Designing a Minibinder for a Phosphate ABC Transporter Substrate-Binding Protein

The target is a phosphate ABC transporter substrate-binding protein from unclassified Gammaproteobacteria, possibly a single domain of it.

Target sequence: MLSMLFMMSVFSVVLAEPDEEDTFYIIVNKNNSIETITIGQLSRVFTKKTKKFDNGVAALPIAQRASRSVTQLFNLRVLKKNAKQLKYYWSRKMFSGSSKPPKALSSDMEVEKFVASLQNAIGYVSQLPTSTQVKVLTVEP

Starting minibinder sequence: QNEFDDDDEDDEDEEFLAELMNSGAFIKLMRKIYELMRELEAASSGSSDDAEDIEDRIEMLLDLFEDLLEEMERRRAEAQ

Modelled complex:
Amino acid sequence: MLSMLFMMSVFSVVLAEPDEEDTFYIIVNKNNSIETITIGQLSRVFTKKTKKFDNGVAALPIAQRASRSVTQLFNLRVLKKNAKQLKYYWSRKMFSGSSKPPKALSSDMEVEKFVASLQNAIGYVSQLPTSTQVKVLTVEP
Amino acid sequence: QNEFDDDDEDDEDEEFLAELMNSGAFIKLMRKIYELMRELEAASSGSSDDAEDIEDRIEMLLDLFEDLLEEMERRRAEAQ
């Protein structure tokens, strides 16, 4: 009888849903005039290759600690750097005296608080923000 | 410019490490770490946010120091 073979073949499907924890949101102060940002612009700001958004407004990047999974995801997706590459990048900048790594905070909530208090701050978080004093940017490729 | 190829960054990292090995950067690196440890001591009596930032920078430079030591050991082993 072939019915047992049909049932075995049907149950081989594994549910594979994208994990929402594998994402990040870019937040700025609600009073910041930008609404969108490209991956390239994000990379230039967070590596301090620029001190301004493309519209000329000053940009203050706020990171999270390297041990946070959202930080590792951001670094890979936006900066295209793993932890070793980023260590060497910032070491070069610090030895030359040209810049320091962005201030690193310990949680989404601390980033939301910091961004809420500084008009020119930009940060990343692992979940949609709860504060009405920040807004989420549309990220373009 | 390196618009679509991330593999070139590993070569830049190896060149940077080699440049540090050849430039006597161990002394400069140790001096920088010492300066940050002094700043951390001063910050620990004050704001915890500043202390955490300084700790992160110290940790980053200590990791680099370990990489330099490992590379030095690797080169010494290859020379024998």

All structures and changes in binding described here are computed, not measured.

1. Q: The starting binder has no reliable modelled position on the target, so Asp53, in its third helix, has no known partner. What does Asp53→Asn do? A: The variant is predicted to bind better and becomes the incumbent, the best design so far. Asn53 rests against the target's Ala104 and hydrogen-bonds to its backbone. An amide can donate a hydrogen bond where a carboxylate cannot, which may help locate the helix.

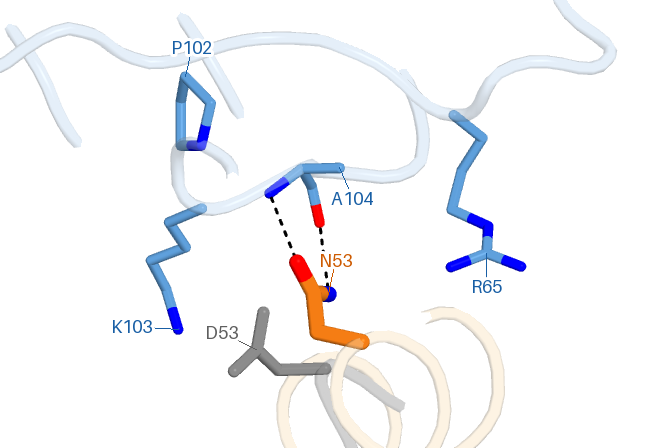
Asp53→Asn near the target's Arg65, Pro102, Lys103 and Ala104, with the old side chain gray, the new one orange and target residues blue. Dashes in these pictures mark polar contacts in a single prediction; the text goes by what most predictions agree on, which may be fewer bonds.

2. Q: In the binder's opening loop, Asn2 has no steady partner and Glu9 forms salt bridges with the target's Lys81 and Arg92. Leu64, in the third helix, grazes the target's Ser91. What follows from Asn2→Asp, Glu9→Asp and Leu64→Val together? A: A large predicted gain, and all three are carried forward. Asp2 remains free, Asp9 keeps both bridges, Val64 packs against the target's Tyr88, and binder Glu12 now leans on Arg92. The compact valine may fit better, though no change is tested separately.

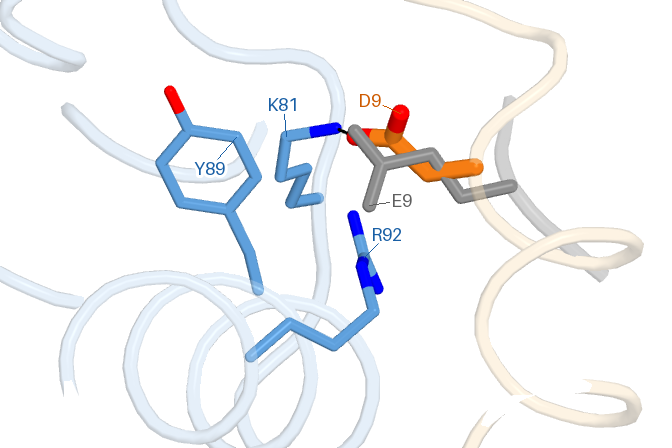
Glu9→Asp beside the target's Lys81, Tyr89 and Arg92.

3. Q: Leu61, in the binder's third helix, lies against the target's Ser91 and Met94. How does Leu61→Gln fare? A: The modelled interaction gets much weaker, so leucine stays. Gln61 touches both residues and even hydrogen-bonds to Ser91. That bond probably cannot repay the cost of taking a polar amide out of water and setting it beside methionine.

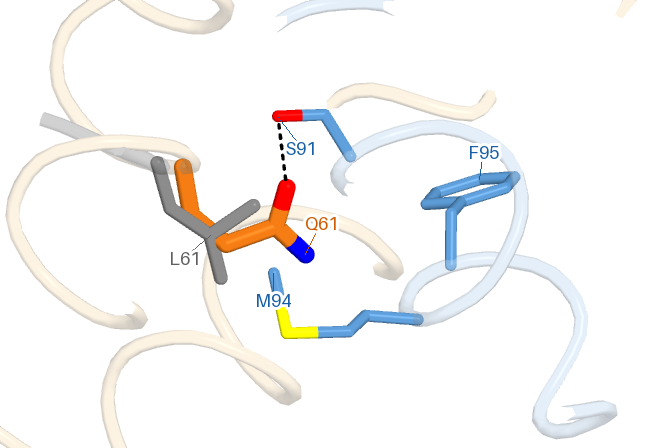
Leu61→Gln with the target's Ser91, Met94 and Phe95.

4. Q: In the binder's first helix, Phe16 covers the target's Ser91, Arg92 and Phe95, while Glu19 brushes Phe95. Arg57, in the third, lies along the target's Met94, Lys100 and Pro101, close to the lysine's like charge. What about Phe16→Gln, Glu19→Met and Arg57→Ser? A: The set is predicted to impair binding severely and is dropped. The binder shifts: Gln16 hydrogen-bonds to the target's Ser96, Met19 has no steady partner, and Ser57 retains only Met94. Binder Met60 gains the target's Trp90, but the Asp9 bridge to Lys81 and the Glu12 bridge to Arg92 disappear. Losing two large packing side chains is a plausible cause, with their shares unknown.

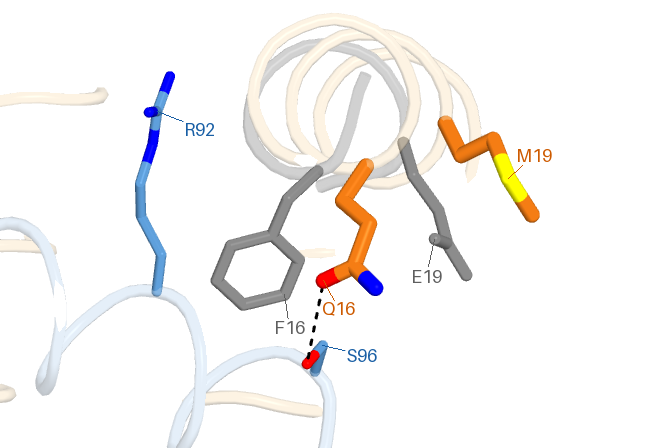
Phe16→Gln and Glu19→Met near the target's Arg92 and Ser96, with the old binder laid onto the new pose.

5. Q: Asp63, in the binder's third helix, makes only glancing contact with the target's Lys87. What is the effect of Asp63→Ser? A: It is predicted to strengthen binding and joins the incumbent. Ser63 packs against Lys87 and hydrogen-bonds to it, and binder Val64 now reaches that lysine too. A small hydroxyl seems to fit here better than an acid that was forming no salt bridge.

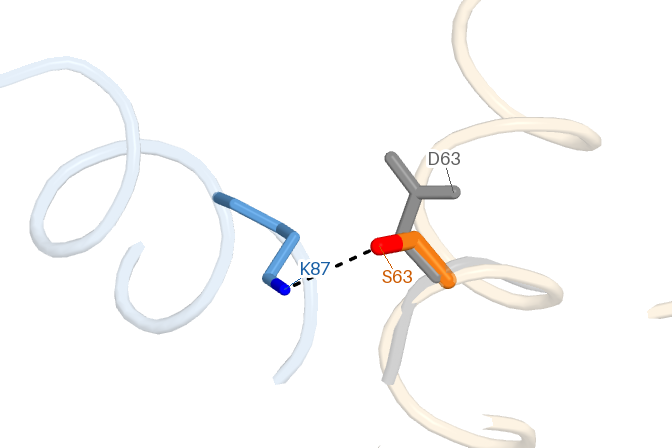
Asp63→Ser beside the target's Lys87.

6. Q: Asp5, in the binder's opening loop, has no lasting contact with the target. What comes of Asp5→Tyr? A: Predicted binding is essentially unchanged, and the incumbent stands. Tyr5 does lie against the target's Leu76, Lys81, Asn82 and Gln85. Perhaps pinning down a flexible loop costs about as much as the new packing provides.

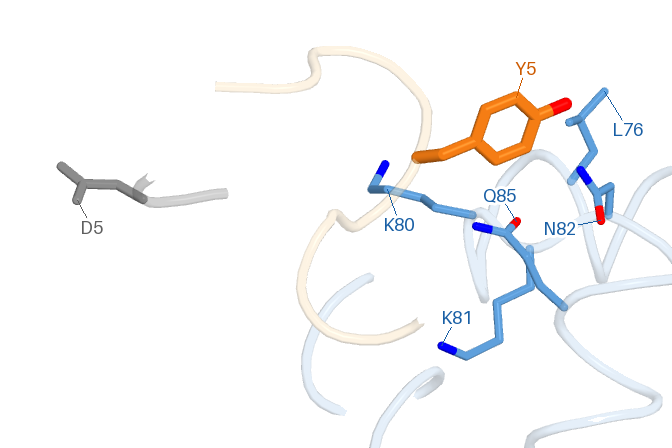
Asp5→Tyr near the target's Leu76, Lys80, Lys81, Asn82 and Gln85, with the old binder laid onto the new pose.

7. Q: Binder Phe16 now rests on the target's Tyr88, Ser91, Arg92 and Phe95, its neighbour Leu17 on Tyr88, and binder Arg57 on Met94, Lys100 and Pro101. Where do Phe16→Pro, Leu17→Phe and Arg57→Lys lead? A: To a large predicted loss, and none is kept. The binder moves, and Pro16 only skims Tyr88 and Arg92. Phe17 still meets Tyr88, while Lys57 holds Met94 and Pro101. Binder Glu19 gains a bridge to Arg92, but binder Asp9 loses its bridge to Lys81. Proline removes the aromatic ring and tends to distort helices, making it the chief suspect, though it is not tested alone.

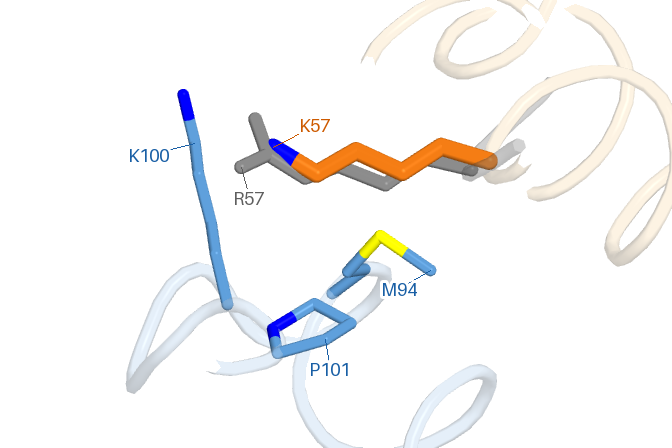
Arg57→Lys with the target's Met94, Lys100 and Pro101.

8. Q: Ala25, in the binder's second helix, only just reaches the target's Phe95. How does Ala25→Asn compare? A: The modelled interaction gets stronger, and this variant becomes the incumbent. Asn25 packs against Phe95 without a new hydrogen bond to the target, so the benefit probably comes from its extra reach toward the ring.

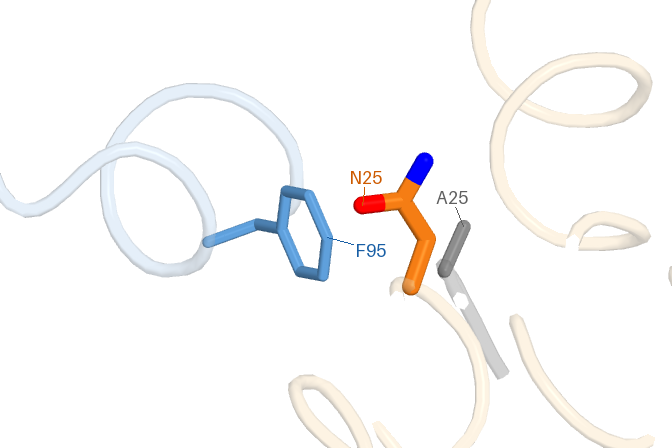
Ala25→Asn beside the target's Phe95.

9. Q: Glu52, in the binder's third helix, packs against the target's Arg65 and forms a salt bridge with it. What happens with Glu52→Gln? A: The prediction hardly moves, and glutamate is retained. Gln52 preserves the packing and replaces the bridge with a hydrogen bond. A polar partner apparently suffices, perhaps because binder Asp56 also offers Arg65 a negative charge.

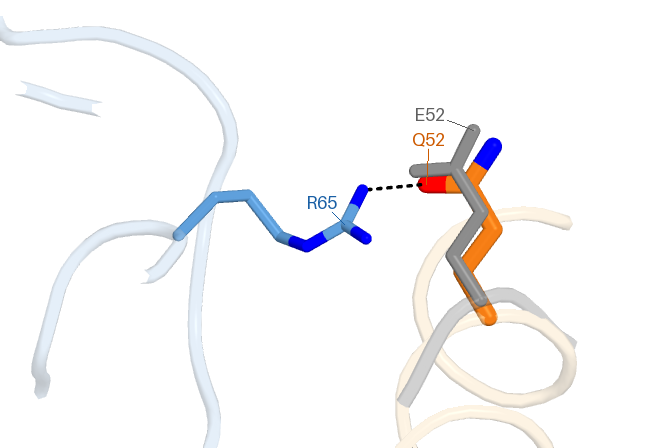
Glu52→Gln beside the target's Arg65.

10. Q: Asp6, in the binder's opening loop, forms a salt bridge with the target's Lys81. Does Asp6→Glu make a difference? A: No appreciable one is predicted, so aspartate remains. Glu6 has no steady contact with the target. The bridge seems dispensable, possibly because this acidic loop has other partners to offer the lysine.

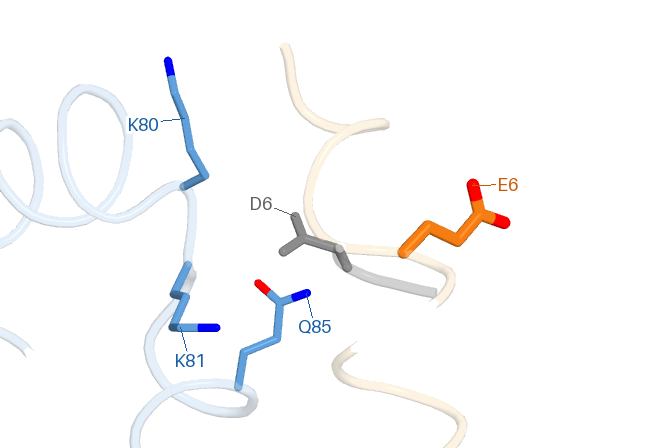
Asp6→Glu near the target's Lys80, Lys81 and Gln85.

11. Q: Along the binder's third helix, Asp56 pairs with the target's Arg65, Arg57 lies on Met94, Lys100 and Pro101, and Leu61 on Ser91 and Met94. How do Asp56→Ser, Arg57→Tyr and Leu61→Glu fare together? A: The variant is predicted to bind far worse and is set aside. Ser56 loses Arg65, whereas Tyr57 keeps the arginine's packing partners. Glu61 hydrogen-bonds to Ser91 but leaves Met94. Binder Lys32 gains Met94, yet it and binder Leu29 leave the target's Phe95, and binder Lys28 loses its hydrogen bond there. The result echoes Leu61→Gln and suggests that polarity suits position 61 poorly, although the other changes may contribute.

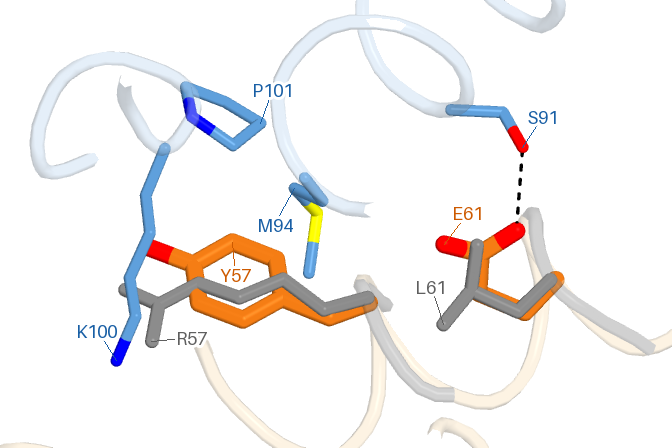
Arg57→Tyr and Leu61→Glu with the target's Ser91, Met94, Lys100 and Pro101.

12. Q: Phe4, in the binder's opening loop, has no consistent partner on the target. What does Phe4→Gln bring? A: Neither a predicted gain nor a loss, leaving the incumbent in place. Gln4 is equally unengaged, which suggests that the ring contributes little to the interface.

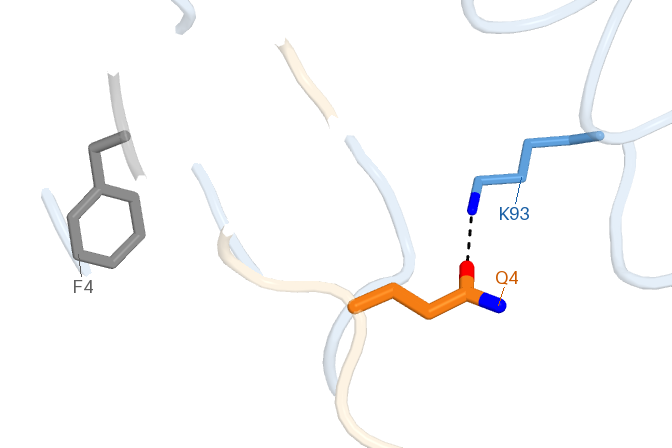
Phe4→Gln and the target's Lys93, with the old binder laid onto the new pose.

13. Q: In the binder's first helix, Glu12 packs and forms a salt bridge with the target's Arg92, while Glu14 has no steady contact. Lys32, in the second, touches the target's Phe95. What results from Glu12→Arg, Glu14→Asn and Lys32→Met? A: The combination is predicted to improve binding, and all three enter the incumbent. Met32 covers both Met94 and Phe95 of the target, Asn14 stays free, and Arg12 lies against Arg92 despite their like charges. Binder Asp8 takes over the Lys81 bridge from Asp9, and its backbone hydrogen-bonds to the target's Gln85. Binder Asp10 pairs with the target's Lys84. Better hydrophobic cover and the rearranged acids may outweigh the repulsion, but no single change can be credited.

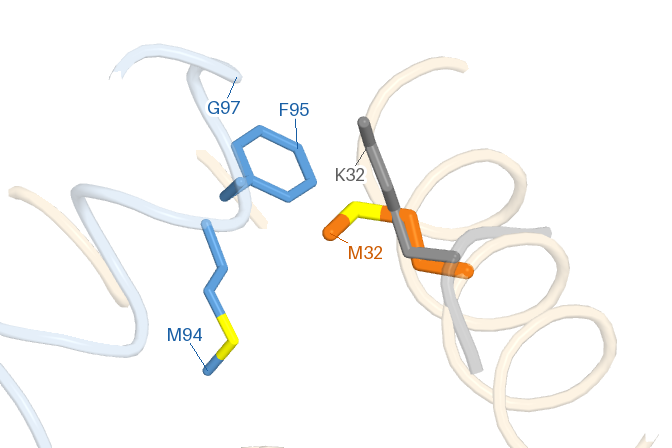
Lys32→Met with the target's Met94, Phe95 and Gly97.

14. Q: Binder Phe4 and Asn22, both in loops, and Gly24, in the second helix, all lack steady target contacts. What of Phe4→Gly, Asn22→Thr and Gly24→Glu? A: Predicted binding stays about level, and the changes are not adopted. Binder Met60 picks up a contact with the target's Lys87, but none of the new residues engages the target, which probably explains the indifference.

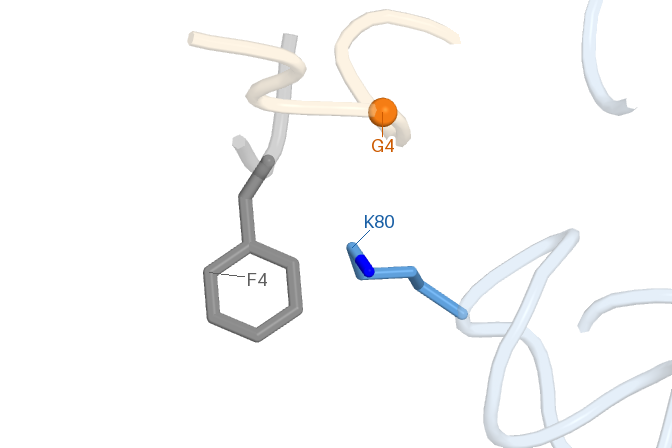
Phe4→Gly and the target's Lys80.

15. Q: Leu17, in the binder's first helix, packs against the target's Tyr88. How does Leu17→His turn out? A: It is predicted to weaken binding sharply, and leucine is kept. His17 still touches Tyr88 and binder Asp9 gains a bridge to the target's Arg92, but binder Asp8 and Asp10 lose their bonds to the target's Lys81, Gln85 and Lys84. The more polar, flat imidazole may seat the helix differently, unsettling the acidic stretch before it.

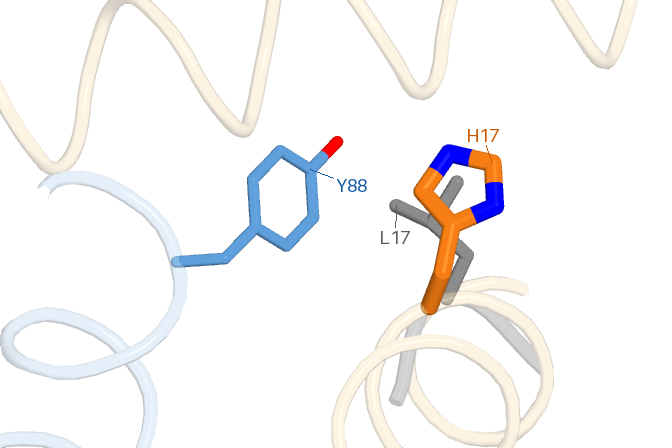
Leu17→His beside the target's Tyr88.

16. Q: Binder Phe4 still has no steady partner in the opening loop. What does Phe4→Gly do alone? A: The modelled interaction is about as strong as before, so the incumbent holds. Gly4 makes no lasting contact, and the backbone hydrogen bond from binder Asp8 to the target's Gln85 is lost. Neither that bond nor the ring appears essential.

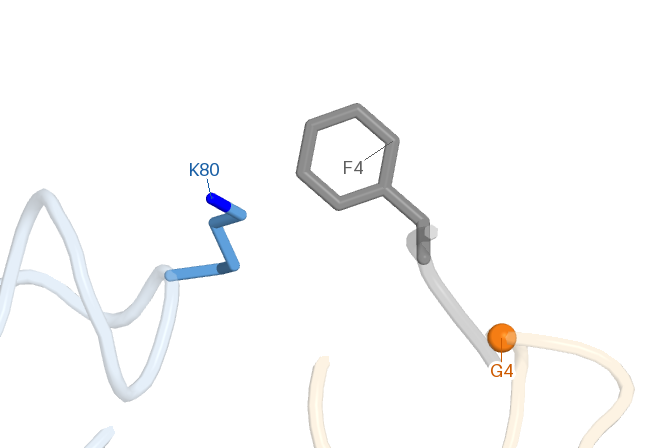
Phe4→Gly shown with the target's Lys80.

The best design overall is variant 13, which has a confident modelled interface and is predicted to bind far better than the start. It carries Asn2→Asp, Glu9→Asp, Glu12→Arg, Glu14→Asn, Ala25→Asn, Lys32→Met, Asp53→Asn, Asp63→Ser and Leu64→Val.

Final sequence: QDEFDDDDDDDRDNEFLAELMNSGNFIKLMRMIYELMRELEAASSGSSDDAENIEDRIEMLLSVFEDLLEEMERRRAEAQ

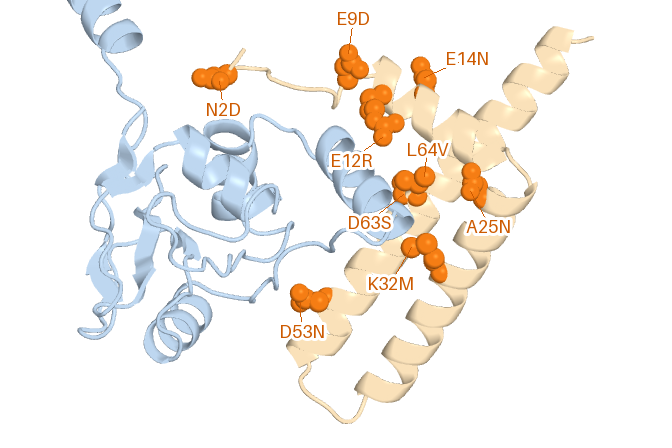
The whole final complex, with the target pale blue, the binder pale orange and side chains that differ from the start as orange spheres.

The predictions favor a binder that covers the target's Tyr88, Trp90, Met94 and Phe95 with largely hydrophobic side chains. Leucine at binder positions 17 and 61 has the clearest support. Phe16, Leu20, Met32, Met60, Val64 and the long Arg57 extend that cover, though their separate contributions are untested.

Around this patch, the predictions favor modest polar residues on the binder: Asn25 against the target's Phe95, Asn53 at the backbone of its Ala104, and Ser63 at its Lys87. Binder acids at positions 8, 10, 13, 50, 56 and 67 meet the target's many lysines and arginines, but some salt bridges, such as those from binder positions 6 and 52, can go with little predicted effect. The changes tried at binder positions 4 and 5 offer no predicted benefit. Chiefly, the predictions argue against polar replacements at binder positions 17 and 61, even ones that keep a contact or add a hydrogen bond, and, less certainly, against giving up Phe16 or Arg57.